# Shaping a minibinder for a PIN-family toxin

A single arginine, carried on a loop, stands out in a binding site rich in aspartates. The target is a putative PIN-family toxin component of a toxin-antitoxin system from Polynucleobacter, possibly one domain of the protein.

Target sequence: MTDIKPRLVLDTNVILDLLVFKDPTAEPIRLLLDAKLVDAVRSEASMLELIDVIQRPTFKLNQEEQAMILQAWKSVTRLLENAAMEPAPFTCRDLDDQVFLDMAYSIRPAMLLSKDLLVLELGAIAKTHGVEISNQYDRLQTLLG

Starting binder, 66 residues: DFFRGLTSDEFMELYKFGRRMERALAAAPPGSPAAEEEERRQRRELRELMAELRRRMEERERAAAQ

Backbone model:
Amino acid sequence: MTDIKPRLVLDTNVILDLLVFKDPTAEPIRLLLDAKLVDAVRSEASMLELIDVIQRPTFKLNQEEQAMILQAWKSVTRLLENAAMEPAPFTCRDLDDQVFLDMAYSIRPAMLLSKDLLVLELGAIAKTHGVEISNQYDRLQTLLG
Amino acid sequence: DFFRGLTSDEFMELYKFGRRMERALAAAPPGSPAAEEEERRQRRELRELMAELRRRMEERERAAAQ
Repeated sequence: MTDIKPRLVLDTNVILDLLVFKDPTAEPIRLLLDAKLVDAVRSEASMLELIDVIQRPTFKLNQEEQAMILQAWKSVTRLLENAAMEPAPFTCRDLDDQVFLDMAYSIRPAMLLSKDLLVLELGAIAKTHGVEISNQYDRLQTLLG
Repeated sequence: DFFRGLTSDEFMELYKFGRRMERALAAAPPGSPAAEEEERRQRRELRELMAELRRRMEERERAAAQ
């Protein structure tokens, strides 16, 4: 077995599919995280967004449920310290998503999973900088296969 | 309930609209005609987004019934 784990960033939408909606299409991601076969990261800014999202009344999650979701995410990721963050040399038109591009760039070579079309449109330039952007939740599982 | 029928994509679309709305309203001087016009624009756009999300939800329900 190689000692090299693929590096992974999930945008908030993908995290919601995994931990809140529990979408069956996210099962490949869950299996890799639980088996510790990927090096998935979180950052302070991405955690603040996740916190802001899940506290919105639309999810009807009480405080304990919100804490469980945050703890589950922390348990399968490592913190990318702000001091280790580098701005990516490519910019998303939706500035709220730039943090995920910067995270993936900082830990390159890495994969960023996102369903956001404005993030996905950066795929070609991101690839020249060591970042693969994909909306295929089984992409890493297939590559590790 | 309307929100229970949203996909994660649709929820994030609505959430991001709210964030953009908050920023746009904060940029306008409080109580000015520009702030009032911006507030009206944001309410209209929100109604349009909600109507579109409802149409998508109804379409999914029809497809699932077939």

Every structure and outcome here is computed, and no affinity is measured. Each design modifies the incumbent, the best binder so far, and is compared with it. Substitutions always refer to the binder.

## Design 1

Does D9E+F11Y+M12Q+R23Y make the binder stick better?

Prediction: No, binding is much worse, and no reliable pose emerges. In the incumbent's first helix, Phe11 and Met12 rest against target Leu16 and Val53, while Asp9 and Arg23 form salt bridges with target Lys115 and Asp96. Adding polarity to that hydrophobic contact may be costly, but no substitution is isolated.

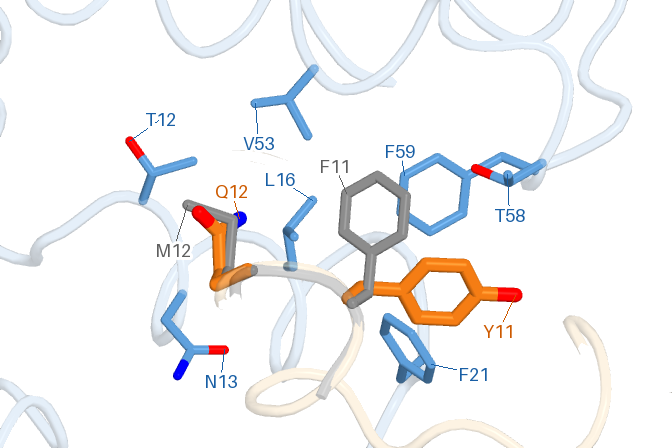
M12Q and F11Y overlaid on the incumbent's pose near target Leu16, Val53 and Phe59, with old side chains gray, new ones orange and target residues blue. Throughout, dashed lines are the polar contacts of just the one model drawn; the description keeps to bonds found in a majority of the models.

## Design 2

Is binding preserved with F3D+D9N+F11Q+Y15H?

Prediction: No, it is greatly reduced, with no dependable placement. Three aromatic contacts change together: Phe3 on target Thr58, Phe11 on target Phe59 and its neighbours, and Tyr15 on target Asp52, Val53 and Arg56. Smaller, more polar replacements probably cover this surface poorly. Position 9 also gives up its charge.

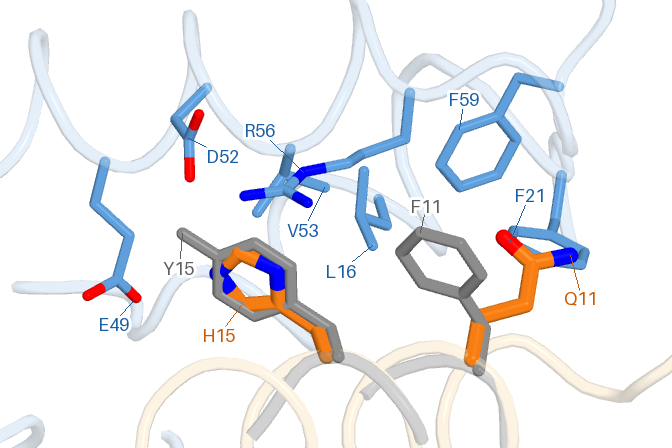
Y15H and F11Q overlaid on the incumbent's pose near target Asp52, Val53, Arg56 and Phe59.

## Design 3

How does S8Y alter the interaction?

Prediction: The interaction is diminished. Ser8, in the first helix, hydrogen-bonds to target Asn13, Asp17 and Lys115 and lies against target Phe21. Tyr8 instead meets a different patch, including target Pro109, Met111 and Leu143. The changed pose suggests that a large ring cannot fit the serine's niche.

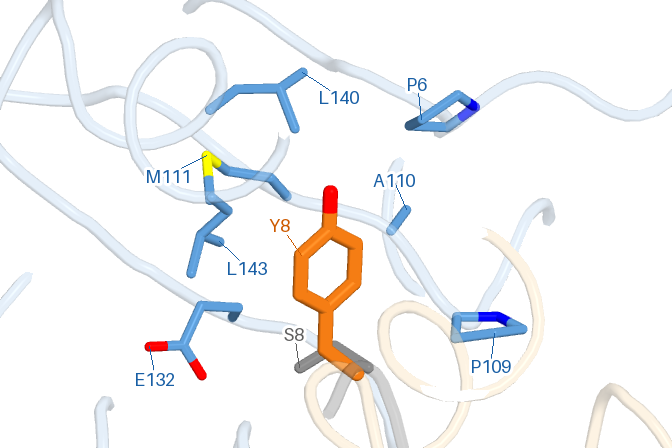
S8Y, with the old binder overlaid on the new pose, near target Pro109, Met111 and Leu143.

## Design 4

What does G18Q do to complex formation?

Prediction: Complex formation is favoured, and this becomes the incumbent. Gly18 has no consistent contact, and Gln18 only grazes target Arg56. A like-charge approach between binder Arg4 and target Lys60 also disappears. Glutamine suits helices better than glycine, so a steadier first helix may explain more than the new contact.

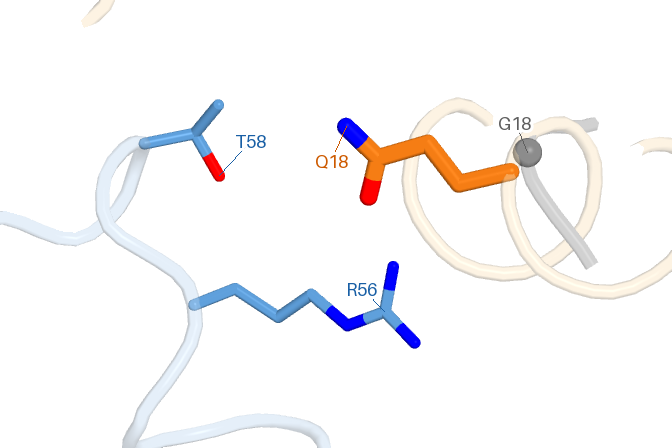
G18Q beside target Arg56 and Thr58.

## Design 5

Does D9P+F11L+K16A+M57A tighten binding?

Prediction: No, binding is far weaker, and the pose is unresolved. Alanine cannot reproduce Lys16's salt bridges to target Asp94, Asp97 and Asp116. Leucine replaces the ring against target Phe21 and Phe59, and proline may disturb the helix. Met57, in the second helix, has no lasting contact. The individual costs are inseparable.

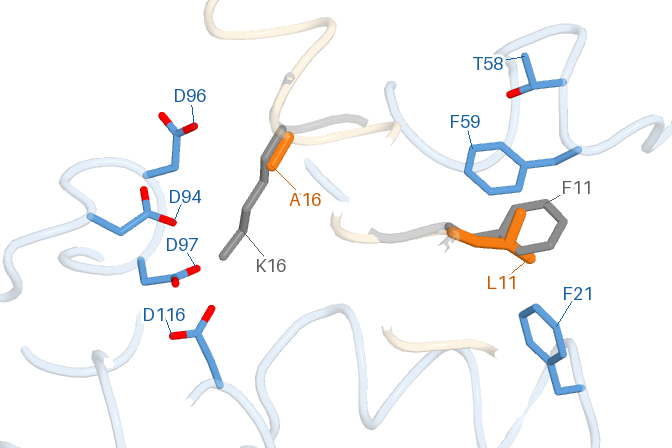
F11L and K16A overlaid on the incumbent's pose near target Phe21, Phe59, Asp94, Asp97 and Asp116.

## Design 6

Does binding survive S8N?

Prediction: It is sharply reduced. Asn8 keeps the hydrogen bond to target Asp17 and the contact with Phe21, but loses the bonds to target Asn13 and Lys115. Separating the like charges of binder Arg19 and target Arg56 does not compensate. Together with S8Y, this suggests that serine's compact hydroxyl matters more than polarity alone.

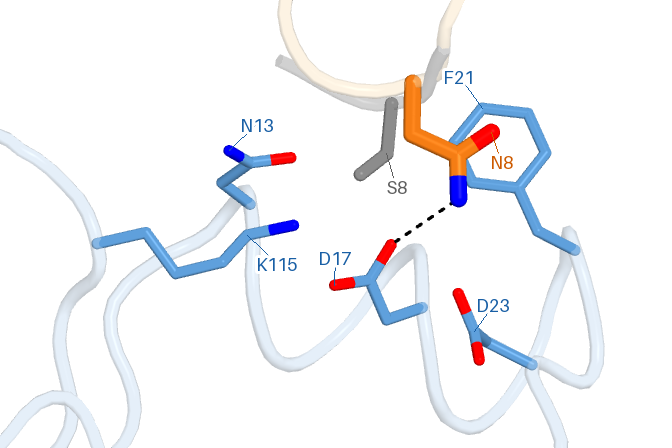
S8N among target Asn13, Asp17, Phe21 and Lys115.

## Design 7

How does the interaction respond to D1F+S8N+F11I+Q18E?

Prediction: It is greatly diminished, leaving no trustworthy pose. The N-terminal Asp1 can no longer pair with target Lys60, position 11 loses its ring, and position 18 gains a charge. S8N is damaging alone and could account for the result, so little follows about the others.

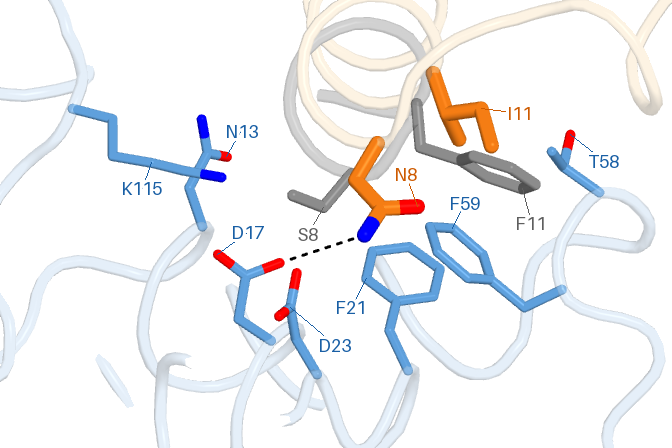
S8N and F11I near target Asn13, Asp17, Phe21 and Phe59.

## Design 8

What is the effect of L14I+Y15F+K16F+R19L on complex formation?

Prediction: It is strongly disfavoured, and the binder's position is uncertain. Leu14 only brushes target Thr58, but Tyr15 and Arg19 both engage target Asp52, and Lys16 serves three target aspartates. Removing a hydroxyl and two positive charges plausibly leaves this acidic surface short of partners.

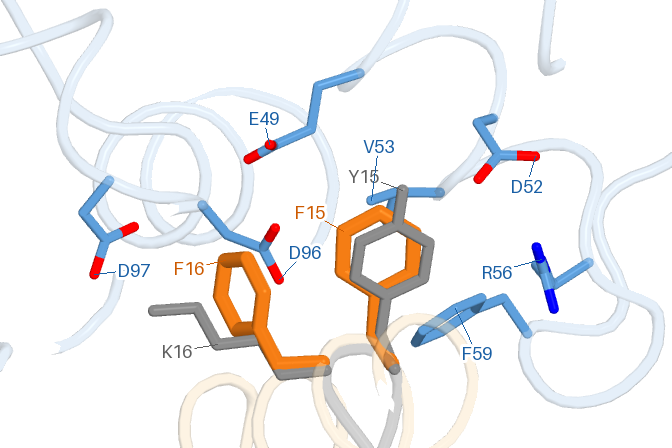
Y15F and K16F overlaid on the incumbent's pose near target Asp52, Arg56, Asp96 and Asp97.

## Design 9

Does F3S+D9S improve the binder's hold?

Prediction: Yes, binding improves, and both substitutions carry forward. In the N-terminal loop, Ser3 trades phenylalanine's packing on target Thr58 for a hydrogen bond to its backbone. Ser9 still bonds to target Asn13 and replaces the salt bridge to Lys115 with a hydrogen bond. Binder Arg19 loses its bridge to target Asp52. Less negative charge near an acidic site may help, though neither serine is tested alone.

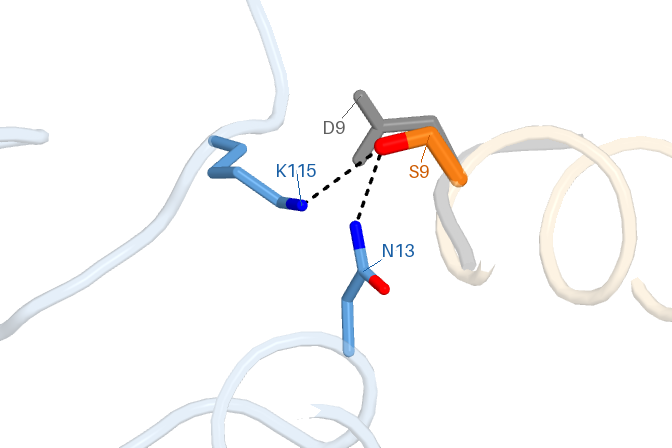
D9S beside target Asn13 and Lys115.

## Design 10

Is binding retained with F11H?

Prediction: Yes, it is essentially preserved, and the incumbent stays. Like phenylalanine, His11 lies against target Phe21, Thr58 and Phe59. It adds a hydrogen bond to Thr58 without evident benefit. A flat, polar ring can apparently serve here.

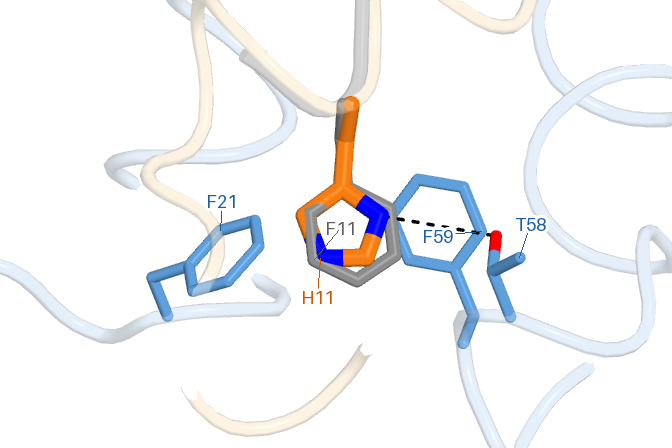
F11H against target Phe21, Thr58 and Phe59.

## Design 11

How does F2P+L6F+F11H+M57V change the interaction?

Prediction: The interaction is enhanced, giving a new incumbent. His11 keeps the ring contacts, loop residue Phe6 skims target Phe21 as leucine does, and positions 2 and 57 still lack regular contacts. Binder Arg19 regains target Asp52, while Ser9 loses its bond to target Lys115. Since F11H alone is neutral, the gain probably involves the other substitutions, but the contacts do not clearly explain it.

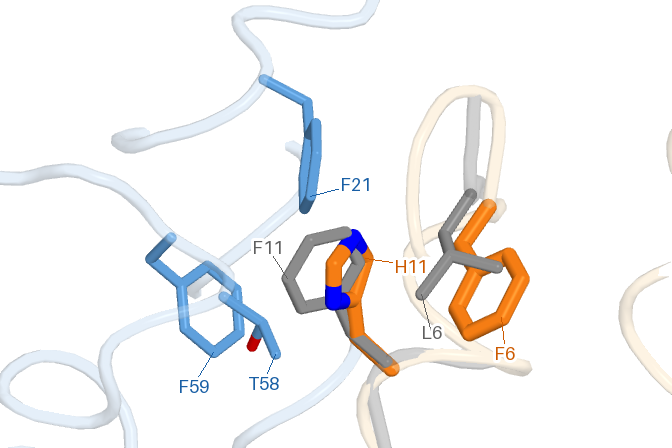
F11H and L6F near target Phe21, Thr58 and Phe59.

## Design 12

What follows for the complex from D1H+E22P?

Prediction: Its formation is strongly disfavoured. Two salt bridges vanish: Asp1 to target Lys60 and Glu22 to target Arg56. His1 settles on target Thr58, Pro22 makes no stable contact, and the serines' contacts rearrange. Proline may also distort the first helix.

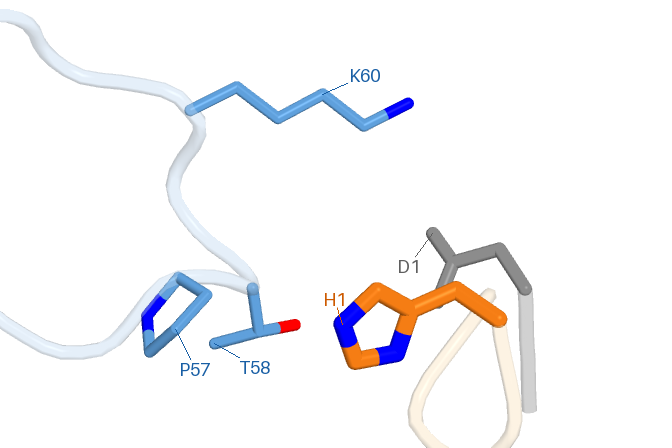
D1H near target Pro57, Thr58 and Lys60.

## Design 13

Does R20N make the binder stick better?

Prediction: No, binding stays roughly where it is, and the substitution is not kept. Arg20 has no persistent partner, and Asn20 just reaches target Asp96. Binder Arg19 switches from target Asp52 to Glu49. This helix position appears peripheral.

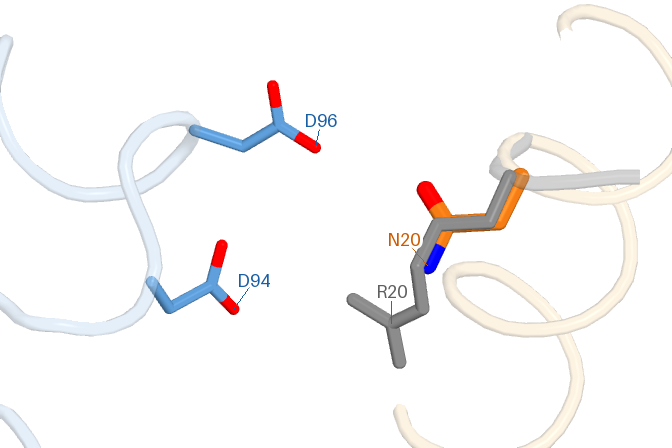
R20N near target Asp94 and Asp96.

## Design 14

Is binding maintained with F6Y+K16R?

Prediction: No, it is reduced. Tyr6 loses the light contact with target Phe21. Arg16 keeps the bridges to target Asp94 and Asp97, exchanges Asp116 for Glu49 and leans on Asp96, while the serines' contacts shift. Lysine's smaller tip may fit the cluster better, although F6Y could also be responsible.

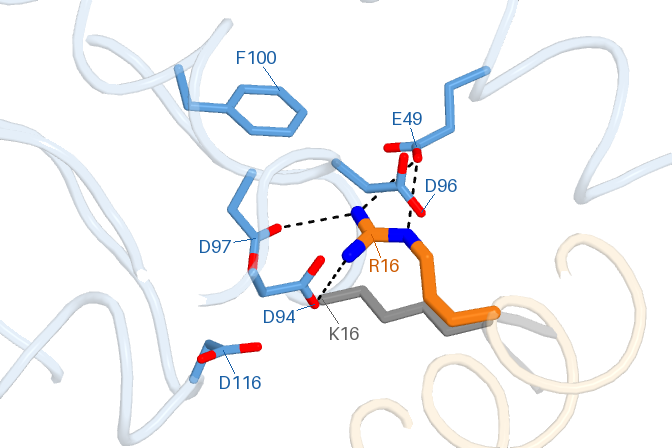
K16R among target Glu49, Asp94, Asp96, Asp97 and Asp116.

## Design 15

How does M12Y+Y15I+R20Q+R23E affect the interaction?

Prediction: It is greatly diminished. Tyr12 gains a hydrogen bond to target Glu49 but loses methionine's contact with target Leu16. Ile15 packs toward target Thr58 and Phe59, giving up the bond to Asp52. Glu23 cannot pair with target Asp96, although binder Arg19 now does, and position 20 remains unengaged. Poorer central packing and the charge reversal are both plausible causes.

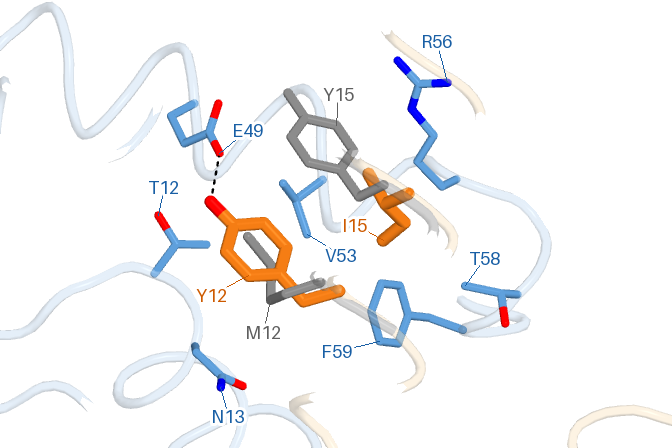
M12Y and Y15I near target Asn13, Glu49, Val53 and Arg56.

## Design 16

What does D1R+E22Y mean for complex formation?

Prediction: It is strongly disfavoured. Neither new residue holds a target contact, and the bridges to target Lys60 and Arg56 disappear. Binder Ser9 regains target Lys115, but that does not make up the loss. This echoes Design 12 without a proline, suggesting that at least one of the two acids matters.

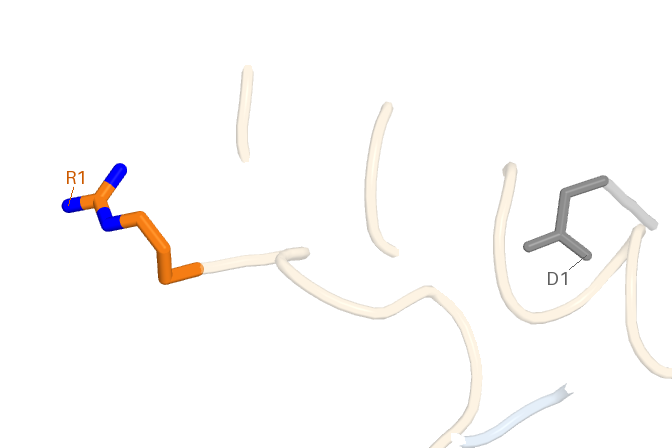
D1R, with the old binder overlaid on the new pose and no target residue close enough to draw.

## What the predictions favour

The best binder is Design 11, carrying F2P+F3S+L6F+D9S+F11H+G18Q+M57V. It has a confidently modelled interface and is predicted to bind far better than the start.

Final sequence: DPSRGFTSSEHMELYKFQRRMERALAAAPPGSPAAEEEERRQRRELRELMAELRRRVEERERAAAQ

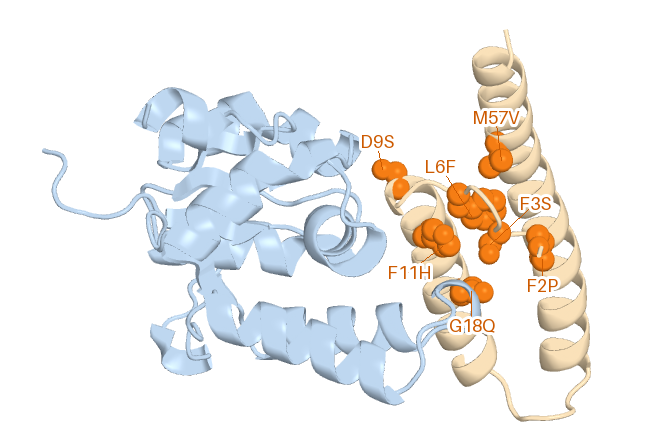
The final complex, with the target pale blue, the binder pale orange and side chains that differ from the start as orange spheres.

The predictions favour an interface carried by the binder's first helix. The clearest preference is serine at position 8, bonding to target Asn13, Asp17 and Lys115. Position 11 accepts phenylalanine or histidine against target Phe21 and Phe59. Flexible, hydrophobic Met12 covers target Leu16 and Val53, while Tyr15 combines packing with a bond to target Asp52. Glutamine outperforms glycine at 18, and serines at 3 and 9 help as a pair.

Around this core, the predictions favour matched charges: binder Lys16, Arg19 and Arg23 facing the target's acids, and binder Asp1 and Glu22 facing target Lys60 and Arg56. Support for these charges, and for Met12 and Tyr15, comes only from combined substitutions. The predictions argue against larger side chains at 8, removing both flanking acids, and replacing several central contacts at once.